Designing a minibinder against Deinococcus streptomycin 6-kinase

The surface that this minibinder covered on streptomycin 6-kinase from Deinococcus was a mixture of helices and loops, with leucines and aromatic side chains in one part and polar and charged groups in another. The binder was a helical protein of 65 residues. Every structure and every effect on binding described here came from computation, and none was measured at the bench.

Target sequence: MTDTDGVTVPAAVQTYAASLGAFGHDWLAALPDTVARVCQDWGLRREAAISGGSRSYVCRVTTPNGGAAVLKVALPEPVFGMQLATLLAARGRGYVQVYAHDAARGALLMEALGPPLPEDSADVHAALDVTARTLRRAWAVPADTLGSAPGQAEHKAAGLTALIHECRPFAPQGEFDAVIEWALRCAAARLDARDPARQVVVHGDAHTGNLLPVPAPRPGAETGYVFVDPEGFRCEPEYDLGVAARGWNGRLQSSTDPHSDLRGWCDRLARATGTDADAVWQWAYVERVTTGLYLARHGLPGLARPFLTMARTLLDG

Starting binder: MKTKEELREILREMGKPDTEENVKSWSDLEKEVTEFTGISFDQLLIEAAFNGSDVEDVFEAKKNR

Predicted structure:
Amino acid sequence: MTDTDGVTVPAAVQTYAASLGAFGHDWLAALPDTVARVCQDWGLRREAAISGGSRSYVCRVTTPNGGAAVLKVALPEPVFGMQLATLLAARGRGYVQVYAHDAARGALLMEALGPPLPEDSADVHAALDVTARTLRRAWAVPADTLGSAPGQAEHKAAGLTALIHECRPFAPQGEFDAVIEWALRCAAARLDARDPARQVVVHGDAHTGNLLPVPAPRPGAETGYVFVDPEGFRCEPEYDLGVAARGWNGRLQSSTDPHSDLRGWCDRLARATGTDADAVWQWAYVERVTTGLYLARHGLPGLARPFLTMARTLLDG
Amino acid sequence: MKTKEELREILREMGKPDTEENVKSWSDLEKEVTEFTGISFDQLLIEAAFNGSDVEDVFEAKKNR
Repeated sequence: MTDTDGVTVPAAVQTYAASLGAFGHDWLAALPDTVARVCQDWGLRREAAISGGSRSYVCRVTTPNGGAAVLKVALPEPVFGMQLATLLAARGRGYVQVYAHDAARGALLMEALGPPLPEDSADVHAALDVTARTLRRAWAVPADTLGSAPGQAEHKAAGLTALIHECRPFAPQGEFDAVIEWALRCAAARLDARDPARQVVVHGDAHTGNLLPVPAPRPGAETGYVFVDPEGFRCEPEYDLGVAARGWNGRLQSSTDPHSDLRGWCDRLARATGTDADAVWQWAYVERVTTGLYLARHGLPGLARPFLTMARTLLDG
Repeated sequence: MKTKEELREILREMGKPDTEENVKSWSDLEKEVTEFTGISFDQLLIEAAFNGSDVEDVFEAKKNR
């Protein structure tokens, strides 16, 4: 009996909340009342539920003036705080607009957006161009908007290096040693190149699934698209581009020349943004390898293998 | 497209029966996922695994976005 007045909490949200102990249980138990109270306070009528993750309840709503919007009620963890701060400082530039928020309740009222580009049918080059141009707007968020999140590494590359070492024992013995060593060298290169003056507030997860079309033209969405769901942390802008380039793994798996394709994508992203193509490539490589190693550590070697074998293919080319 | 054996392996890893029915269901889903969600099948599986959710529930949530 978890469906009360259309507040149906997705199983994924229930599982994640339960993993947080009393904090998550209390939040979950209060969630229908929190949603009802927020809707009352903001004059919203709930429509269809939408869910894109394990940390929030998301639904379409109708605002008092009859307009469409999206309500998100998230666990009020530090990661939500970083996301909220990023979106507020962005003021709609490269990001979804925020119409209202209540940080204590984890509540966020946002612009309603269209569906993401379908990865398997999209023109990769056109998608990369939109991604790059939208990220240039998103990077307008002032670098001093954010403080350090608890438990966050001082630099993303150092955090990924630590993660590689933590996960390495779970990779197939010996099979990916060269891949891992190269990823460690790439991460070290990014750390060595760190320059506080070049840091921006990156999105942190800038794949096309988080790049959604606006329903009507508006300032800050000149590309026709904006990002949702930023992680929000300081890093060099090339990090976001590396994540974007890595996000096309399915196209690389079907490519007759994946090394040339990935290089070309990285060159294209870098030229569009005035960034360093080699840095973009190195971040894409590190992110691919860490994704595979993380999955192996969590008992999912079959899901990990496409990432690790592609990383090996890219090394050999 | 993942092979039937690759799908069986992942089904088992995620604690699901690797029946012919489940293999077919996931094979059919793989053909549709990017069209309806914008993300890869691998990404859908990753999210389902870390959420502890059924793949189908994550798909439906993404499809309705």

The first mutant was I10D, in binder helix 1, where the isoleucine had rested against target G302 and L303. The change was predicted to diminish binding, and the mutant could not be placed on the target with confidence. Aspartate is short and charged, so it probably lost the nonpolar contact while putting a carboxylate beside a leucine that could not replace its surrounding water.

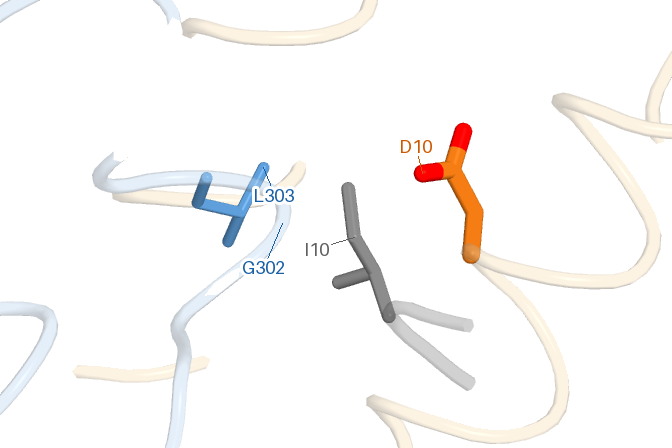
I10D is shown with target G302 and L303, the old side chain in gray, the new one in orange and the target residues in blue. Only one of the repeated predictions is pictured each time, with dashes for its possible hydrogen bonds; the text counts only contacts that most of the models share.

L45Q altered a leucine in binder helix 3 that also lay against target L303. This mutant was predicted to diminish binding sharply, and no reliable bound arrangement emerged. Glutamine is close to leucine in size but ends in a polar amide, which suggested that the contact depended on hydrophobic character.

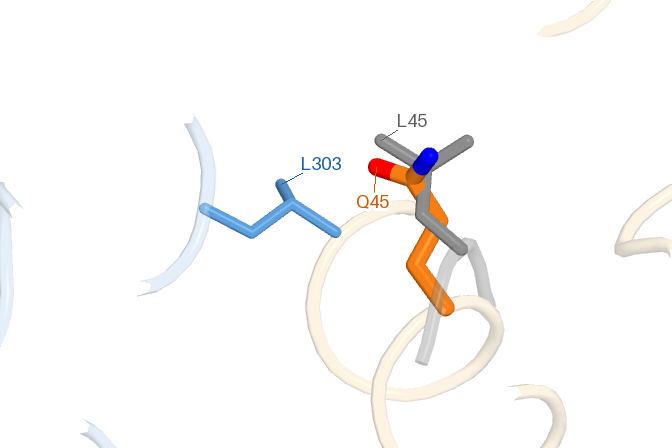
L45Q is shown beside target L303.

In binder helix 4, N64K replaced an asparagine that only grazed target I50 and R60. Predicted binding stayed about the same. The lysine made a hydrogen bond to target R60 through its backbone, and the backbone of binder G38 gained one to target T208. Neither bond used the new side chain, which may be why its identity mattered little. The starting sequence remained the best design so far.

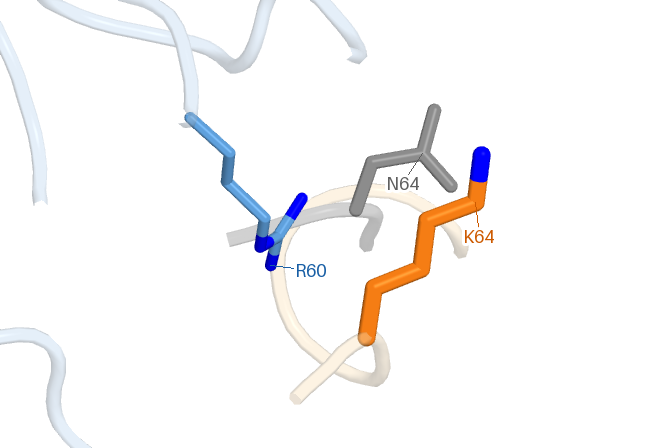
N64K is shown with target R60.

S40K fell in the binder loop between helices 2 and 3, where the serine's backbone had hydrogen-bonded to target E119. It was predicted to boost binding. The lysine formed a hydrogen bond with target T208 and leaned on target W248, while binder T34, I46 and N51 lost contacts with target D120, L303 and S54, respectively. The loop's new attachment apparently outweighed those losses, and the mutant became the best design so far.

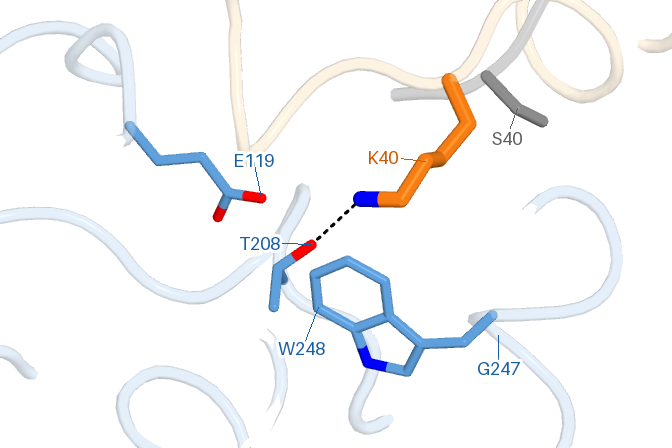
S40K is shown among target E119, T208, G247 and W248.

On that background, T34V changed a threonine in binder helix 2 that no longer had a stable contact with the target. The prediction was diminished binding. Valine found no steady partner either, so the contacts did not explain the result. Exchanging a hydroxyl for a methyl group may have affected the binder itself.

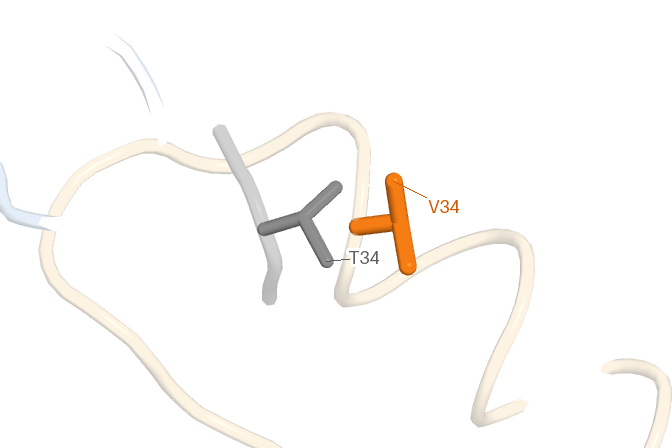
T34V is shown with no target residue near enough to draw.

E13M replaced a glutamate in binder helix 1 that lay along target L300 and P301 and hydrogen-bonded to the backbone of target G302. Binding was predicted to diminish greatly, and the mutant had no dependable placement. Methionine can offer nonpolar contact but is a poor hydrogen-bond acceptor, so loss of the bond to the backbone was a likely cause.

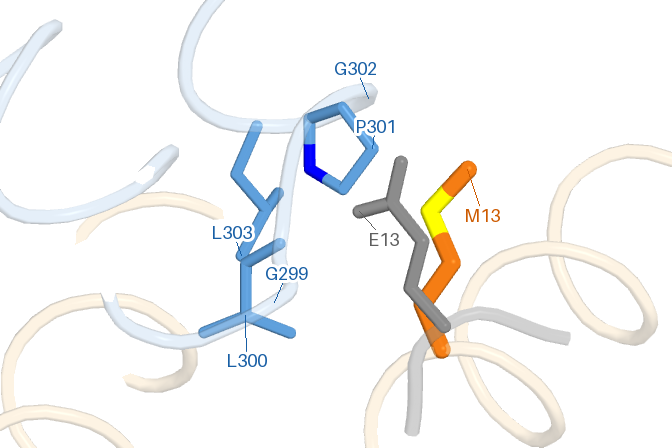
E13M is shown against the target stretch from G299 to L303.

E13Y put an aromatic ring in place of the same glutamate, with its contacts to target L300, P301 and G302. It too was predicted to diminish binding severely, again leaving the bound arrangement uncertain. Tyrosine can hydrogen-bond, but its hydroxyl sits at the end of a bulky, rigid ring and probably could not take the carboxylate's place.

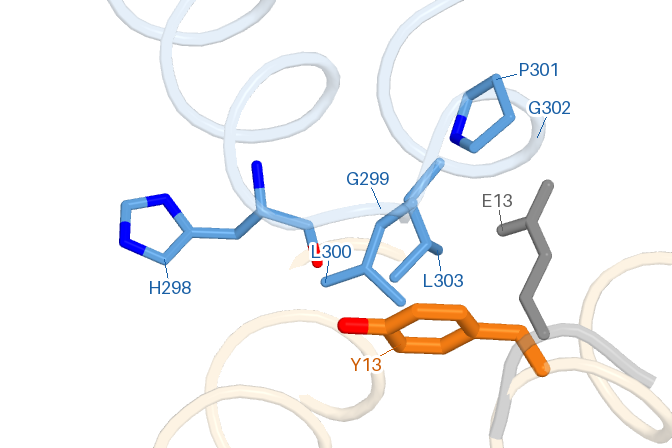
E13Y, laid onto the earlier design's pose, is shown with target residues H298 through L303.

F36L, in binder helix 2, changed a phenylalanine that just brushed target L117. The change was predicted to diminish binding. Leucine made no lasting contact with the target. The larger ring may have supplied useful reach or supported the binder's own packing, although so faint a contact was weak evidence for any explanation.

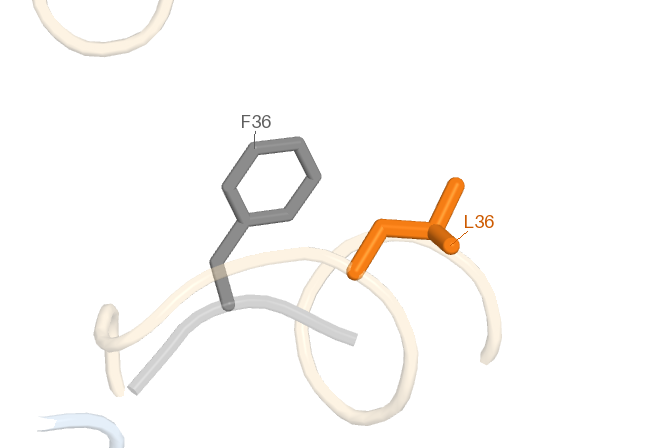
F36L is shown with the old binder laid onto the new pose and no target residue close enough to draw.

K40R returned to the binder loop, where the lysine touched target T208 and W248. Diminished binding was predicted. Arginine kept neither contact and only skimmed target G247, though binder R65 gained a contact with target P116. Both side chains are positive, so charge alone was unlikely to explain the benefit of lysine. The S40K mutant remained the best design so far.

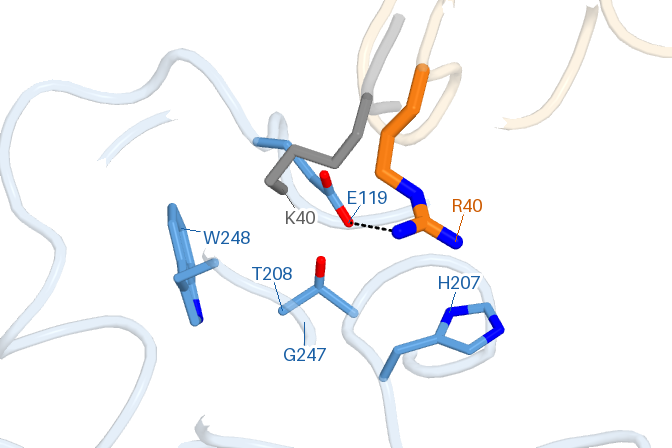
K40R is shown with target E119, H207, T208, G247 and W248.

K40D reversed the charge of that lysine, which had been bonded to target T208 and in contact with target W248. This was predicted to boost binding strongly. The binder shifted on the target, and the aspartate both nestled against target W248 and hydrogen-bonded to its backbone. Binder E13 gained contact with target G302 and a bond to the backbone of target L303, and the backbone of binder T34 bonded to target R251. In exchange, binder N51 left target A12, and binder R65 lost a bond to the backbone of target G209.

The two favored residues at binder position 40, lysine and aspartate, both engaged target W248, whereas serine and arginine did not. That contact plausibly mattered more than the sign of the charge, with a short carboxylate well suited to accepting a bond from a backbone amide. The D40 mutant was carried forward as the best design so far.

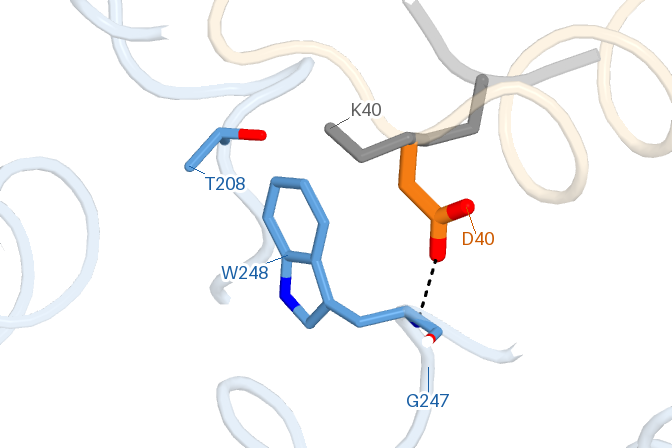
K40D is shown with target T208, G247 and W248.

I10L/E13I/F59N combined three changes. In binder helix 1, I10 had touched target G302 and L303, while E13 had lain along target L300 to G302 and bonded to the backbone of G302 and L303. Binder F59, in helix 4, had rested on target L117. Together the changes were predicted to diminish binding greatly, and no trustworthy complex was obtained. Isoleucine could not reproduce the glutamate's hydrogen bonds, in keeping with the earlier changes at that position, but the other two substitutions may have contributed.

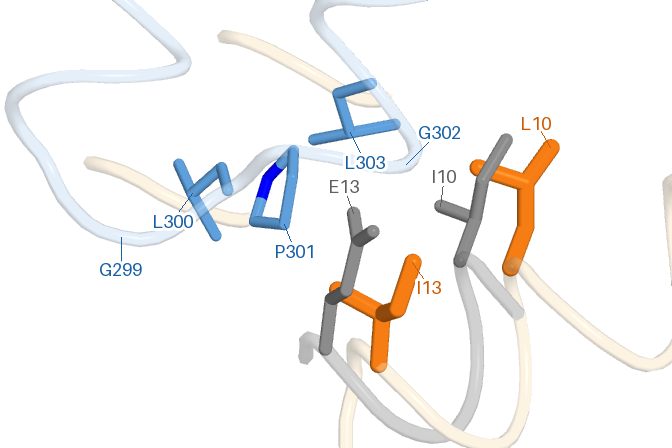
E13I and I10L are shown with target residues G299 through L303.

E13M/L45D/G52S changed the same backbone-binding glutamate, the helix 3 leucine that met target L303, and a binder loop glycine in glancing contact with target A12. Predicted binding was much diminished, and the binder's position could not be assigned reliably. E13M had already been damaging alone, and aspartate at binder position 45 probably suited the target leucine no better than glutamine had. The effect of G52S could not be separated from theirs.

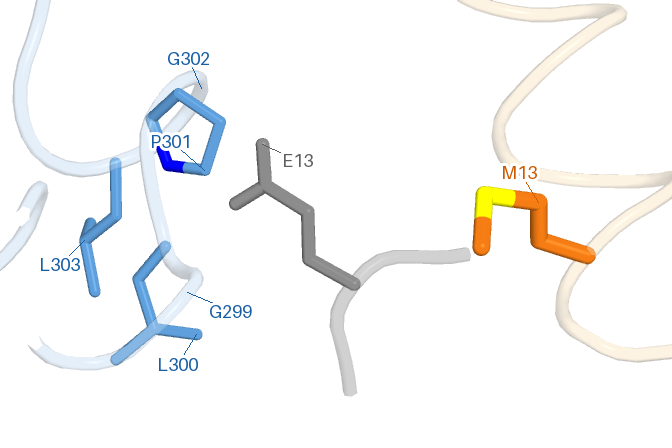
E13M, with the mutant laid onto the earlier design's pose, is shown beside target G299 through L303.

I10Y/M14F/S27A involved binder helices 1 and 2. I10 had contacted target G302 and L303, M14 had scarcely reached target L300, and S27 had no consistent target partner. The combination was predicted to boost binding. Y10 kept the isoleucine's contacts, F14 settled against target L300 and L303, and A27 still had no steady contact. Binder T37, I39 and I46 gained packing with target P116, G209 and T291, respectively. Meanwhile binder T34 lost its bond to target R251, and binder D42 lost its contacts with target N249 and F307.

Fuller coverage of the target leucines by aromatic rings was a reasonable explanation, but no single change could be credited, since none was tried alone. All three were carried forward in the best design so far.

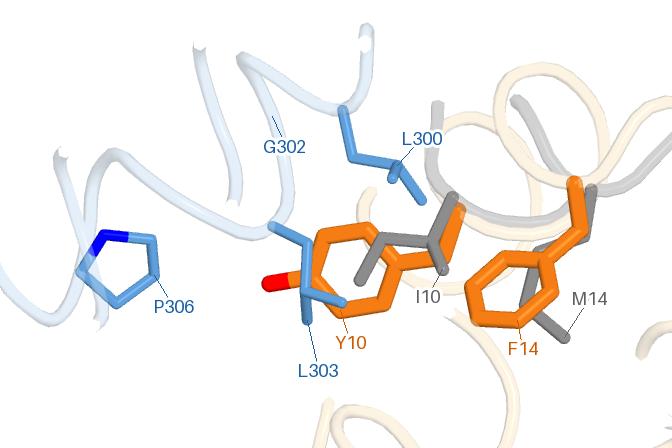
I10Y and M14F are shown with target L300, G302, L303 and P306.

D40S/Q43S/K62R altered three polar binder residues. D40 in the loop had held target W248, Q43 in helix 3 had hydrogen-bonded to target H207 and R246, and K62 in helix 4 had bonded to target N210 and the backbone of target G209. This mutant was predicted to diminish binding by a wide margin. The binder shifted, both serines bonded to target E119, and R62 kept only the bond to target G209. Binder T34 picked up target P118 and D120, while binder E9, T37 and G38 lost target G302, P116 and T208, respectively. The new contacts apparently could not replace those around target W248 and H207. That agreed with the earlier ranking of serine below aspartate at binder position 40, although the share of each change was unknown.

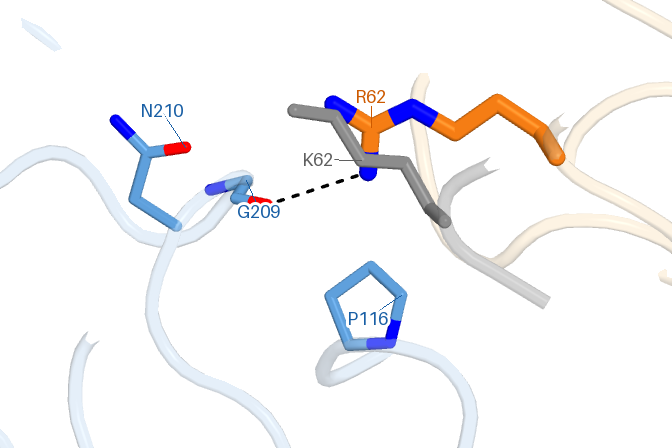
K62R is shown with target P116, G209 and N210.

The best design overall carried I10Y/M14F/S27A/S40D relative to the start. It was predicted to bind far better than the starting binder, and its interface was modelled with confidence.

Final binder: MKTKEELREYLREFGKPDTEENVKSWADLEKEVTEFTGIDFDQLLIEAAFNGSDVEDVFEAKKNR

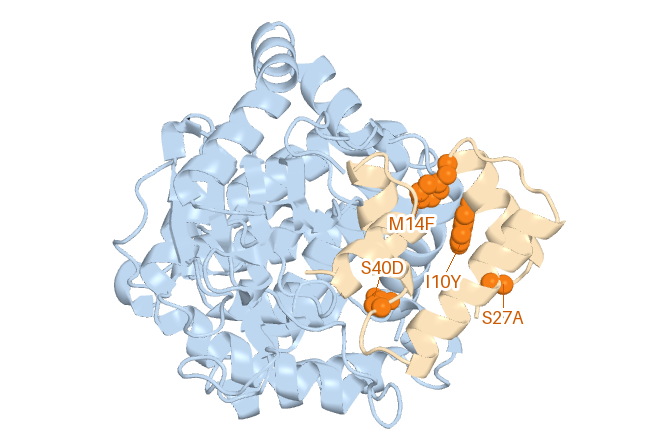
The whole final complex is shown with the target in pale blue, the binder in pale orange and the side chains that differ from the start as orange spheres.

Against this target, the predictions favored a binder that met the stretch from target L300 to L303 with both nonpolar packing and hydrogen bonds to its backbone. That meant glutamate at binder position 13, leucine at 45, and large, mostly nonpolar side chains at 10 and 14, where tyrosine and phenylalanine did well as part of a combined change. They also favored aspartate at binder position 40, against target W248, with lysine as second choice. The final model drew further support from binder I46 on target T291 and F307, binder F50 on target Y294 and L295, the hydrogen bonds of binder Q43 and K62, and a salt bridge from binder R65 to target D229, though none of these was varied alone.

The predictions disfavored aspartate at binder position 10, polar residues at 45, every tested replacement of E13, and serine or arginine at 40. They also argued for leaving binder T34 and F36 in place, since even conservative changes at these lightly engaged positions diminished computed binding.